# Fitting a minibinder to a RiboL-PSP-HEPN domain

How can a small helical protein cover a hydrophobic patch while satisfying the opposite charges around it? That was the problem posed by this RiboL-PSP-HEPN domain-containing protein from Micrococcaceae, whose site mixed nonpolar side chains with arginines and carboxylates.

Target: MSSRVEALADRFIDLLIRDSGVDSTQLGKNLLQEYGDSFHQSWLARNRVFKNGFGIQAASMPAWQDMELVIEVRNAIVHGDGGLTSRQAKDPASLITMRKRMAKLLRSDVQGRLVRLNDEAGVLSAEIAIRYATSLDEVVCAVRPAFVE

Starting binder: SRSRRAAFAFLRLIFKIILAVINPASGTAEARMRTLDEFDEEAKKKSPEVQKYYREFKRRVKEFLRENPNPTKKELADFQLDLAFELFDRMWNQ

A model of the two together, with the target as the first chain:
Amino acid sequence: MSSRVEALADRFIDLLIRDSGVDSTQLGKNLLQEYGDSFHQSWLARNRVFKNGFGIQAASMPAWQDMELVIEVRNAIVHGDGGLTSRQAKDPASLITMRKRMAKLLRSDVQGRLVRLNDEAGVLSAEIAIRYATSLDEVVCAVRPAFVE
Amino acid sequence: SRSRRAAFAFLRLIFKIILAVINPASGTAEARMRTLDEFDEEAKKKSPEVQKYYREFKRRVKEFLRENPNPTKKELADFQLDLAFELFDRMWNQ
Repeated sequence: MSSRVEALADRFIDLLIRDSGVDSTQLGKNLLQEYGDSFHQSWLARNRVFKNGFGIQAASMPAWQDMELVIEVRNAIVHGDGGLTSRQAKDPASLITMRKRMAKLLRSDVQGRLVRLNDEAGVLSAEIAIRYATSLDEVVCAVRPAFVE
Repeated sequence: SRSRRAAFAFLRLIFKIILAVINPASGTAEARMRTLDEFDEEAKKKSPEVQKYYREFKRRVKEFLRENPNPTKKELADFQLDLAFELFDRMWNQ
């Protein structure tokens, strides 16, 4: 689910670039050729393009903060063998905050640095991702009403 | 770009349907199929392209429910999401 949400965000950015006409100038073409791939390198880069390129406060949405937990959990499972990174677990306060978010959003736990998923965590993650995609669509359409069908 | 905007309009509608169909209030396959049909009025307000893909989504989910009348919530959510993104990608690439 997380990779599908990345693809949606990237497709919104592509629509916004095309709608702006920035790619119709020689300077715009050169900049997109040189830097365009960096827009898709990370969630930080995507949120920066939304904000600084188009005035869309994607990282300020409450739905983004819930989705950020889903992303962090996926990264722990895929890349960390179920373990949170040292940054995420740098002190007891960070672990307490993470445990509270896990319990609230995924009905799940963190034991030491290890994520322990509830059987419903997959469905709950999907619901969070749907709410994020819906919220992103709403804020994009608020800035670009021509995108409303 | 018109079909790409339609793809997002389709997904916006389908996400509402997915959340409605996986909820416990839609307990039997027959009740879930009726829940799918309840979106016909909203779908009529959308473009012909969105309506075409909405009908395909509904047909495929009903077929799944006939073959699997008591799916787990996860199984039903996964099937619907996989289908929604399959149809979204088809619309996006037209």

Binder helices 1 and 4 made most of the contacts, facing target residues that included hydrophobic L8, F12, L15 and I130, basic R4, R11 and R18, and acidic E127, D137 and E149. All structures and effects here were computed, and none was confirmed by experiment. Each mutant was built from and compared with the best design so far, and only predicted gains were carried forward.

## 1. N23H

N23H gave a predicted gain and was kept. The binder's loop asparagine had no steady partner, whereas histidine hydrogen-bonded to target E127. That new contact apparently outweighed the loss of one between binder K73 and target V123.

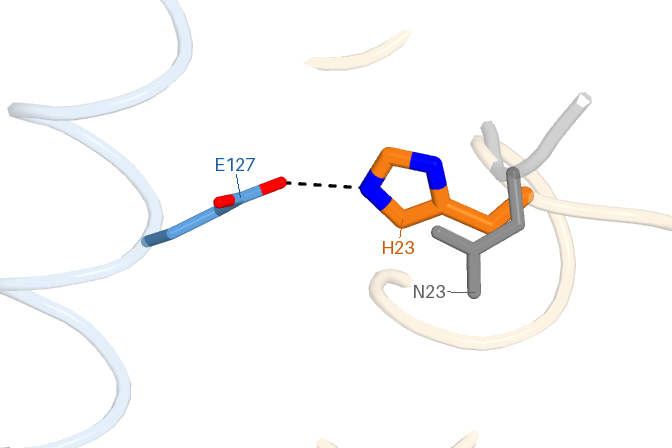
N23H beside target E127, with the old side chain gray, the new one orange and the target blue. Each close-up shows one of several predicted models, with close polar atoms joined by dashes; the discussion ignores those that don't recur across predictions.

## 2. R4E+A31G+F57W+F88Y

With R4E+A31G+F57W+F88Y, predicted binding was stronger, and all four replacements were retained. On binder helix 1, E4 turned a like-charge encounter with target R18 into a salt bridge. On helix 4, Y88 kept the ring against target L8 and R11 and added a hydrogen bond to R11. Binder positions 31 and 57 stayed off the interface. Both new polar contacts plausibly helped, but neither was tested alone.

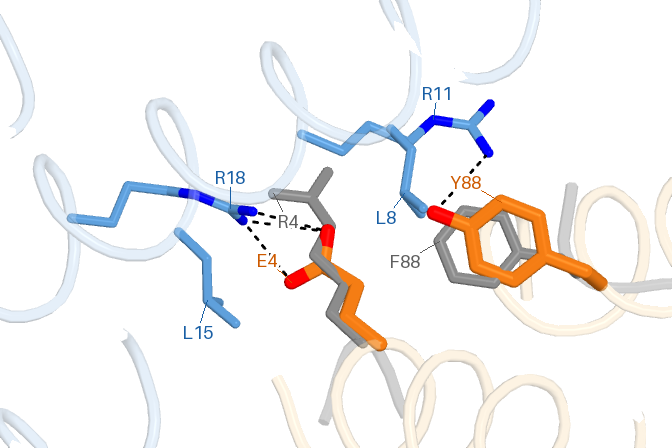
F88Y and R4E with target L8, R11, L15 and R18.

## 3. R55K

R55K brought a large predicted loss. Neither side chain, on binder helix 3, steadily touched the target. Elsewhere, binder Y88 lost its hydrogen bond to target R11 while other packing appeared, so the contacts offered no clear explanation.

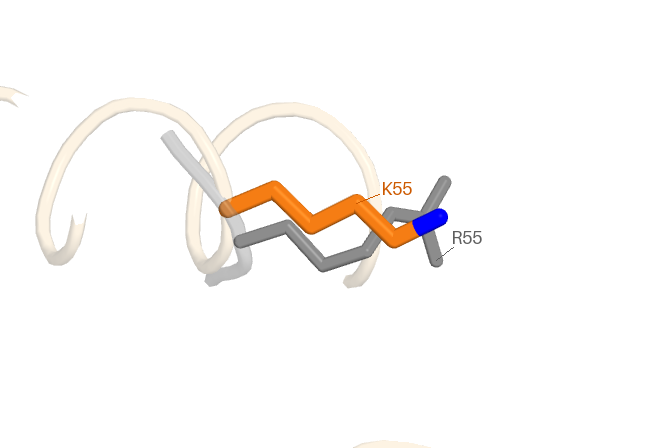
R55K, with no target residue near enough to draw.

## 4. L11V

L11V was expected to reduce affinity sharply. Leucine on binder helix 1 had rested against target L8, and valine, probably too short to reach, lost that contact. The hydrogen bond from binder Y88 to target R11 also disappeared.

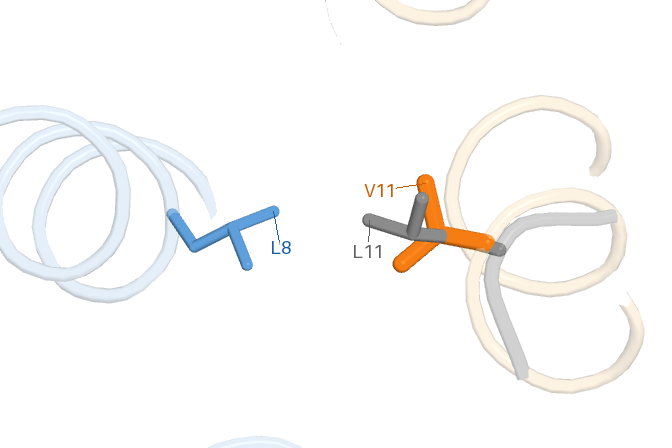
L11V with target L8.

## 5. E4Q+F8I+F85V+Y88W

Predicted binding was far weaker for E4Q+F8I+F85V+Y88W, and the binder could not be placed reliably. The replacements removed the charge paired with target R18, the ring against target R11, F12 and L15, the ring against target M1 and R4, and the hydroxyl near R11. Their separate costs remained unknown.

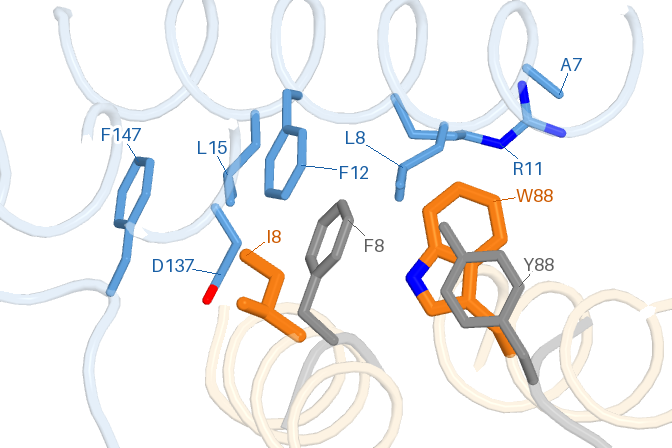
F8I and Y88W amid target residues including L8, R11, F12 and L15.

## 6. K74F

K74F produced a large predicted loss. Lysine on binder helix 4 had only grazed target V123, while phenylalanine lay against both G122 and V123. Binder L11, however, lost target L8, suggesting that the added packing came at the expense of a more useful contact.

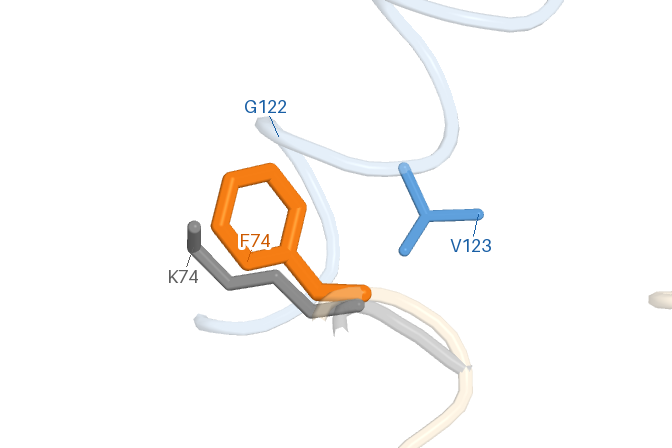
K74F with target G122 and V123.

## 7. E4A+L11Y+F85Q+W92A

E4A+L11Y+F85Q+W92A was expected to reduce affinity greatly, and no trustworthy binding arrangement emerged. The binder gave up its acid for target R18 and its rings against target M1, R4 and R11, while a bulkier residue replaced the partner of target L8. Any of these could have contributed.

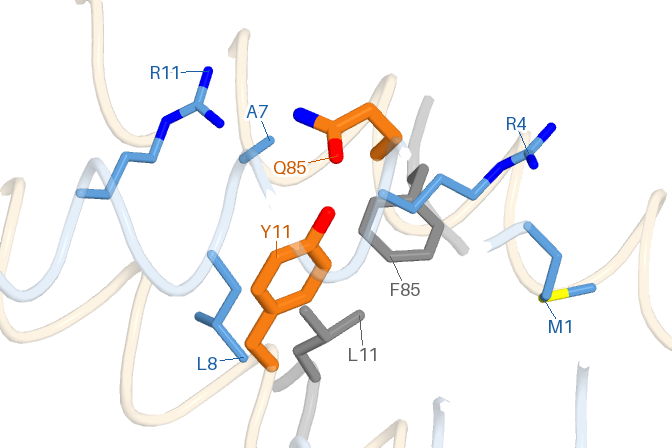
F85Q and L11Y with target M1, R4, A7, L8 and R11.

## 8. A6E

A6E weakened predicted binding. Both residues, on binder helix 1, only brushed target E149, but binder S47 lost its hydrogen bond to that glutamate. Repulsion between the acids may have outweighed new packing by binder E4 and W92 against target L15.

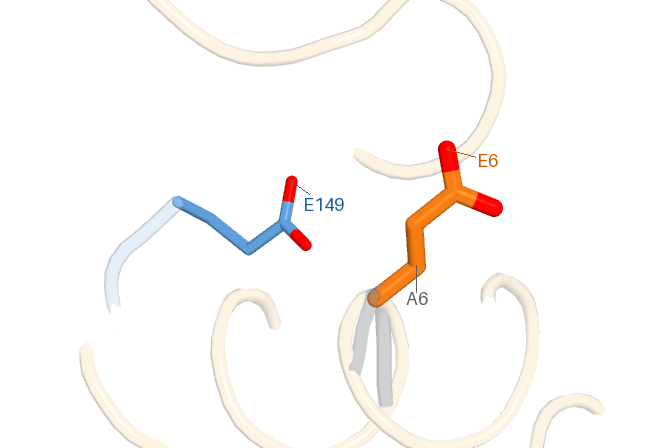
A6E with target E149.

## 9. W92Y

W92Y left predicted binding essentially unchanged and was not kept. Tyrosine on binder helix 4 lay against target R11 as tryptophan had, so either aromatic face seemed to suit the arginine.

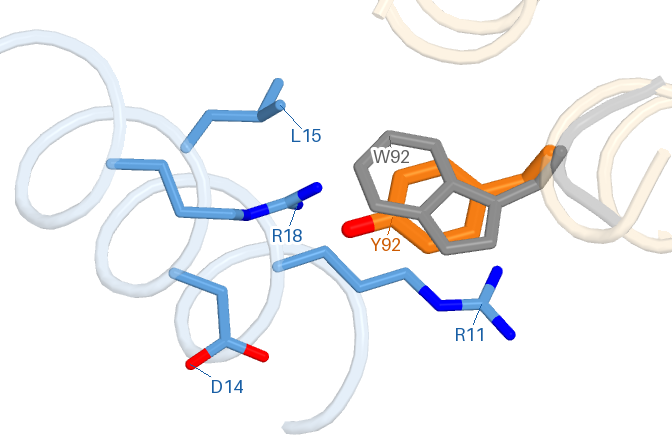
W92Y with target R11, D14, L15 and R18.

## 10. K74D+D89Y

For K74D+D89Y, the predicted loss was large. On binder helix 4, D74 met target G122 and hydrogen-bonded to the V123 backbone. Binder Y89 touched target A7 and bonded to the backbone of R4 and L8. These additions apparently could not repay the lost salt bridge from binder D89 to target R11 and the packing surrendered by binder F8, L11 and R12.

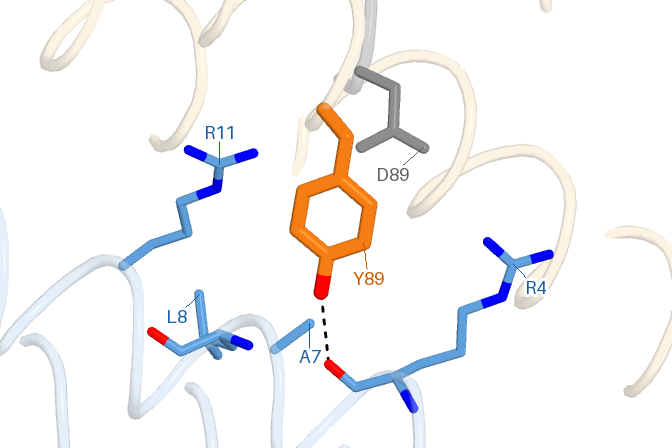
D89Y with target R4, A7, L8 and R11.

## 11. L11F+D82E

L11F+D82E made predicted binding much weaker. Binder F11 still met target L8, and E82 on helix 4 kept the salt bridge to target R4, but binder Y88 lost its hydrogen bond to target R11. The larger side chains may have disturbed the fit, though the contacts hardly explained so large an effect.

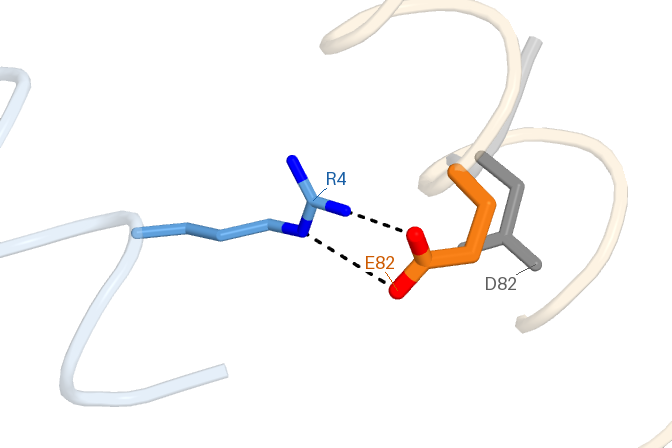
D82E with target R4.

## 12. A9S+R12L+L19F+N93D

A9S+R12L+L19F+N93D was expected to reduce affinity. On binder helix 1, S9 added a hydrogen bond to target E149, F19 kept leucine's partners, and L12 touched target D137 without the former salt bridge. Binder position 93 lost a glancing contact with target R11. The missing charge pair was a plausible cause, though not an isolated one.

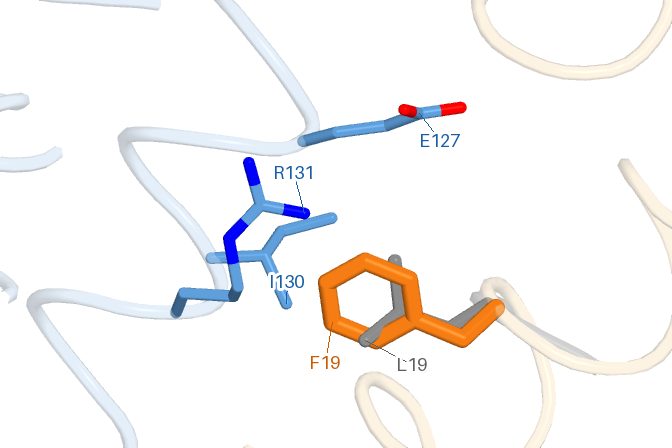
L19F with target E127, I130 and R131.

## 13. A9E+L11V

A9E+L11V gave a large predicted loss and left the binder's placement uncertain. An acid replaced the alanine against target E149, inviting repulsion. Because shortening binder L11, the partner of target L8, had already been costly alone, the share due to A9E was unclear.

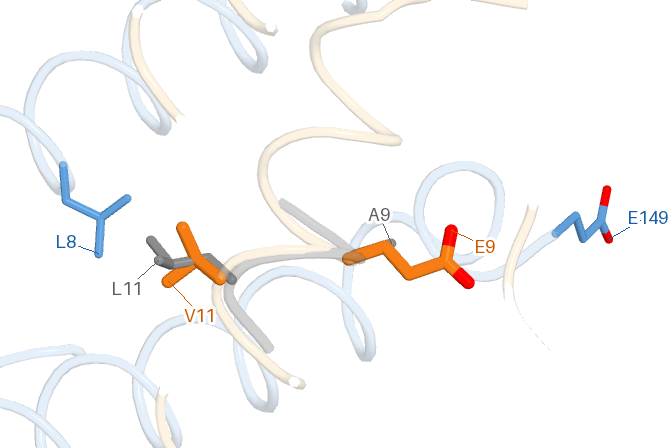
A9E and L11V with target L8 and E149.

## 14. A6L+L19M+K46L+F85Q

Predicted binding was weaker with A6L+L19M+K46L+F85Q, and the binder shifted. Its M19 kept leucine's partners, Q85 held target R4 but lost M1, and L6 and L46 no longer brushed target E149. Binder F8 traded target R11 for L16 and D19, while binder A9 and L11 lost their packing. No single replacement could be blamed.

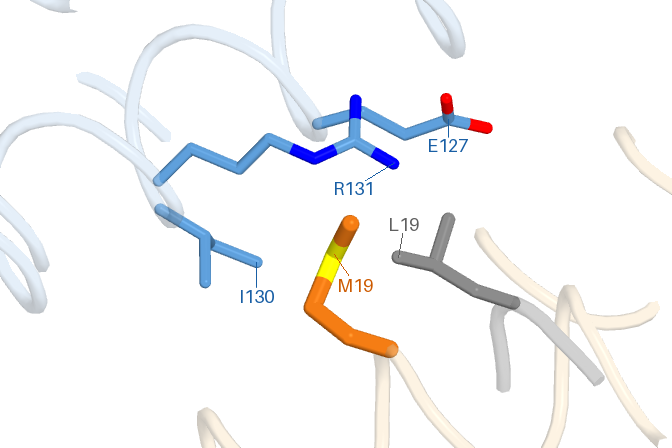
L19M with target E127, I130 and R131.

## 15. L81H+N93S

L81H+N93S was expected to reduce affinity severely, with no dependable model of the complex. On binder helix 4, L81 had touched target M1 and I130, whereas N93 had only skimmed target R11. A polar histidine among hydrophobic neighbours seemed the likelier problem, but it was not tested separately.

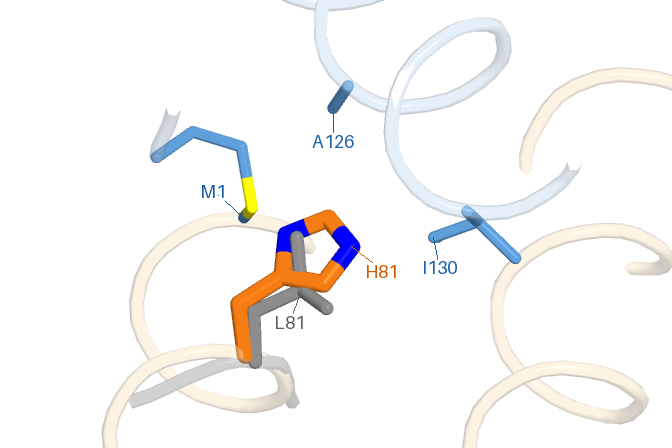
L81H with target M1, A126 and I130.

## 16. H23N

The reversion H23N produced a predicted loss. This time the binder's loop asparagine did hydrogen-bond to target E127, but it lacked histidine's packing there, and binder Y88 lost its bond to target R11. Histidine therefore seemed to offer something beyond a hydrogen bond, perhaps its ring surface.

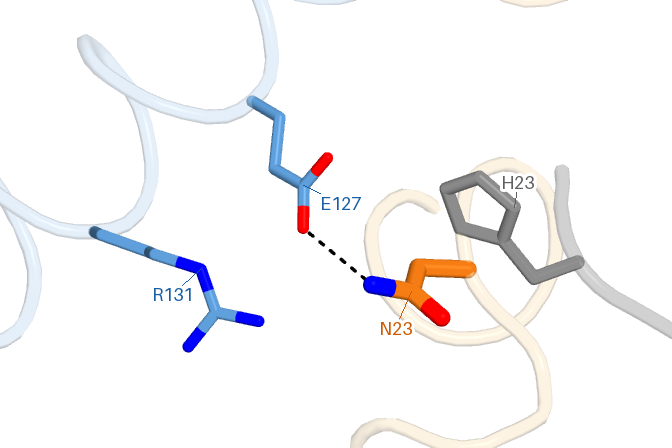
H23N with target E127 and R131.

## 17. R12K

R12K weakened predicted binding. Lysine on binder helix 1 preserved both the packing and the salt bridge with target D137, so no lost contact explained the result. Arginine's broader guanidinium group may have matched the carboxylate better.

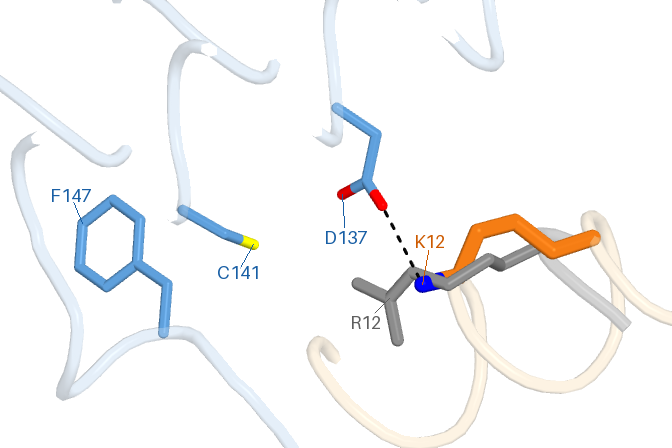
R12K with target D137, C141 and F147.

## 18. F8L+G27P

F8L+G27P was expected to enhance affinity and was kept. On binder helix 1, phenylalanine had touched target R11, F12 and L15, whereas leucine touched only F12. Binder W92 gained target L15, and binder Y88 lost target L8. Binder position 27 remained off the interface. Leucine may have fitted more easily, or proline may have stiffened its loop, but the two effects were not separated.

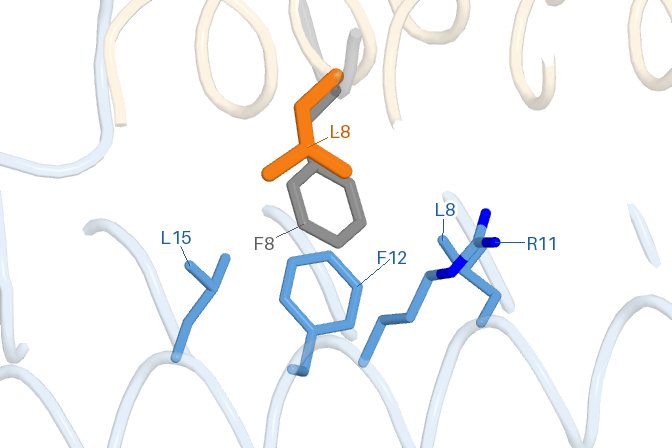
F8L with target L8, R11, F12 and L15.

## The resulting design and its lessons

Mutant 18 was the best overall. It carried R4E+F8L+N23H+G27P+A31G+F57W+F88Y, with a confidently modelled interface and far stronger predicted binding than the start.

Final binder: SRSERAALAFLRLIFKIILAVIHPASPTAEGRMRTLDEFDEEAKKKSPEVQKYYREWKRRVKEFLRENPNPTKKELADFQLDLAFELYDRMWNQ

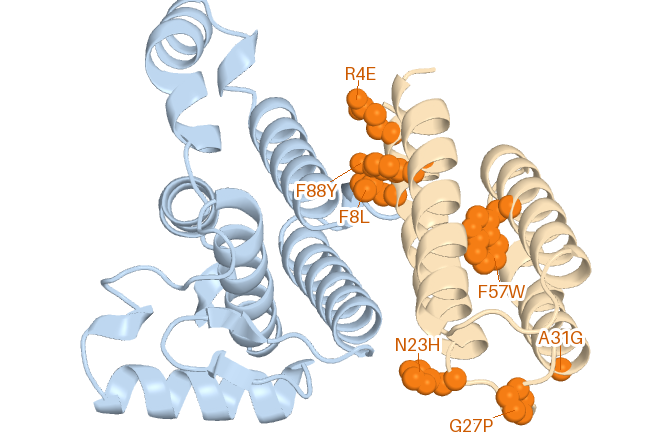
The final complex, with the target pale blue, the binder pale orange and side chains that differ from the start as orange spheres.

The predictions favored closely sized hydrophobic side chains on binder helices 1 and 4: L11 against target L8, L81 against target M1 and I130, and F85 against target M1 and R4. Binder F15 and L19 covered target I130, and leucine sufficed at binder position 8 against target F12.

Around that patch they favored complementary charges, pairing binder E4, D82 and D89 with target R18, R4 and R11 respectively, and binder R12 with target D137. They also favored binder H23 at target E127 and aromatic rings beside target R11, supplied by a hydrogen-bonding Y88 and either tryptophan or tyrosine at binder position 92.

The predictions argued against shortening binder L11 or placing acids near target E149. Less directly, from combined replacements, they argued against polar residues at binder positions 81 and 85 and against giving up salt bridges for other contacts.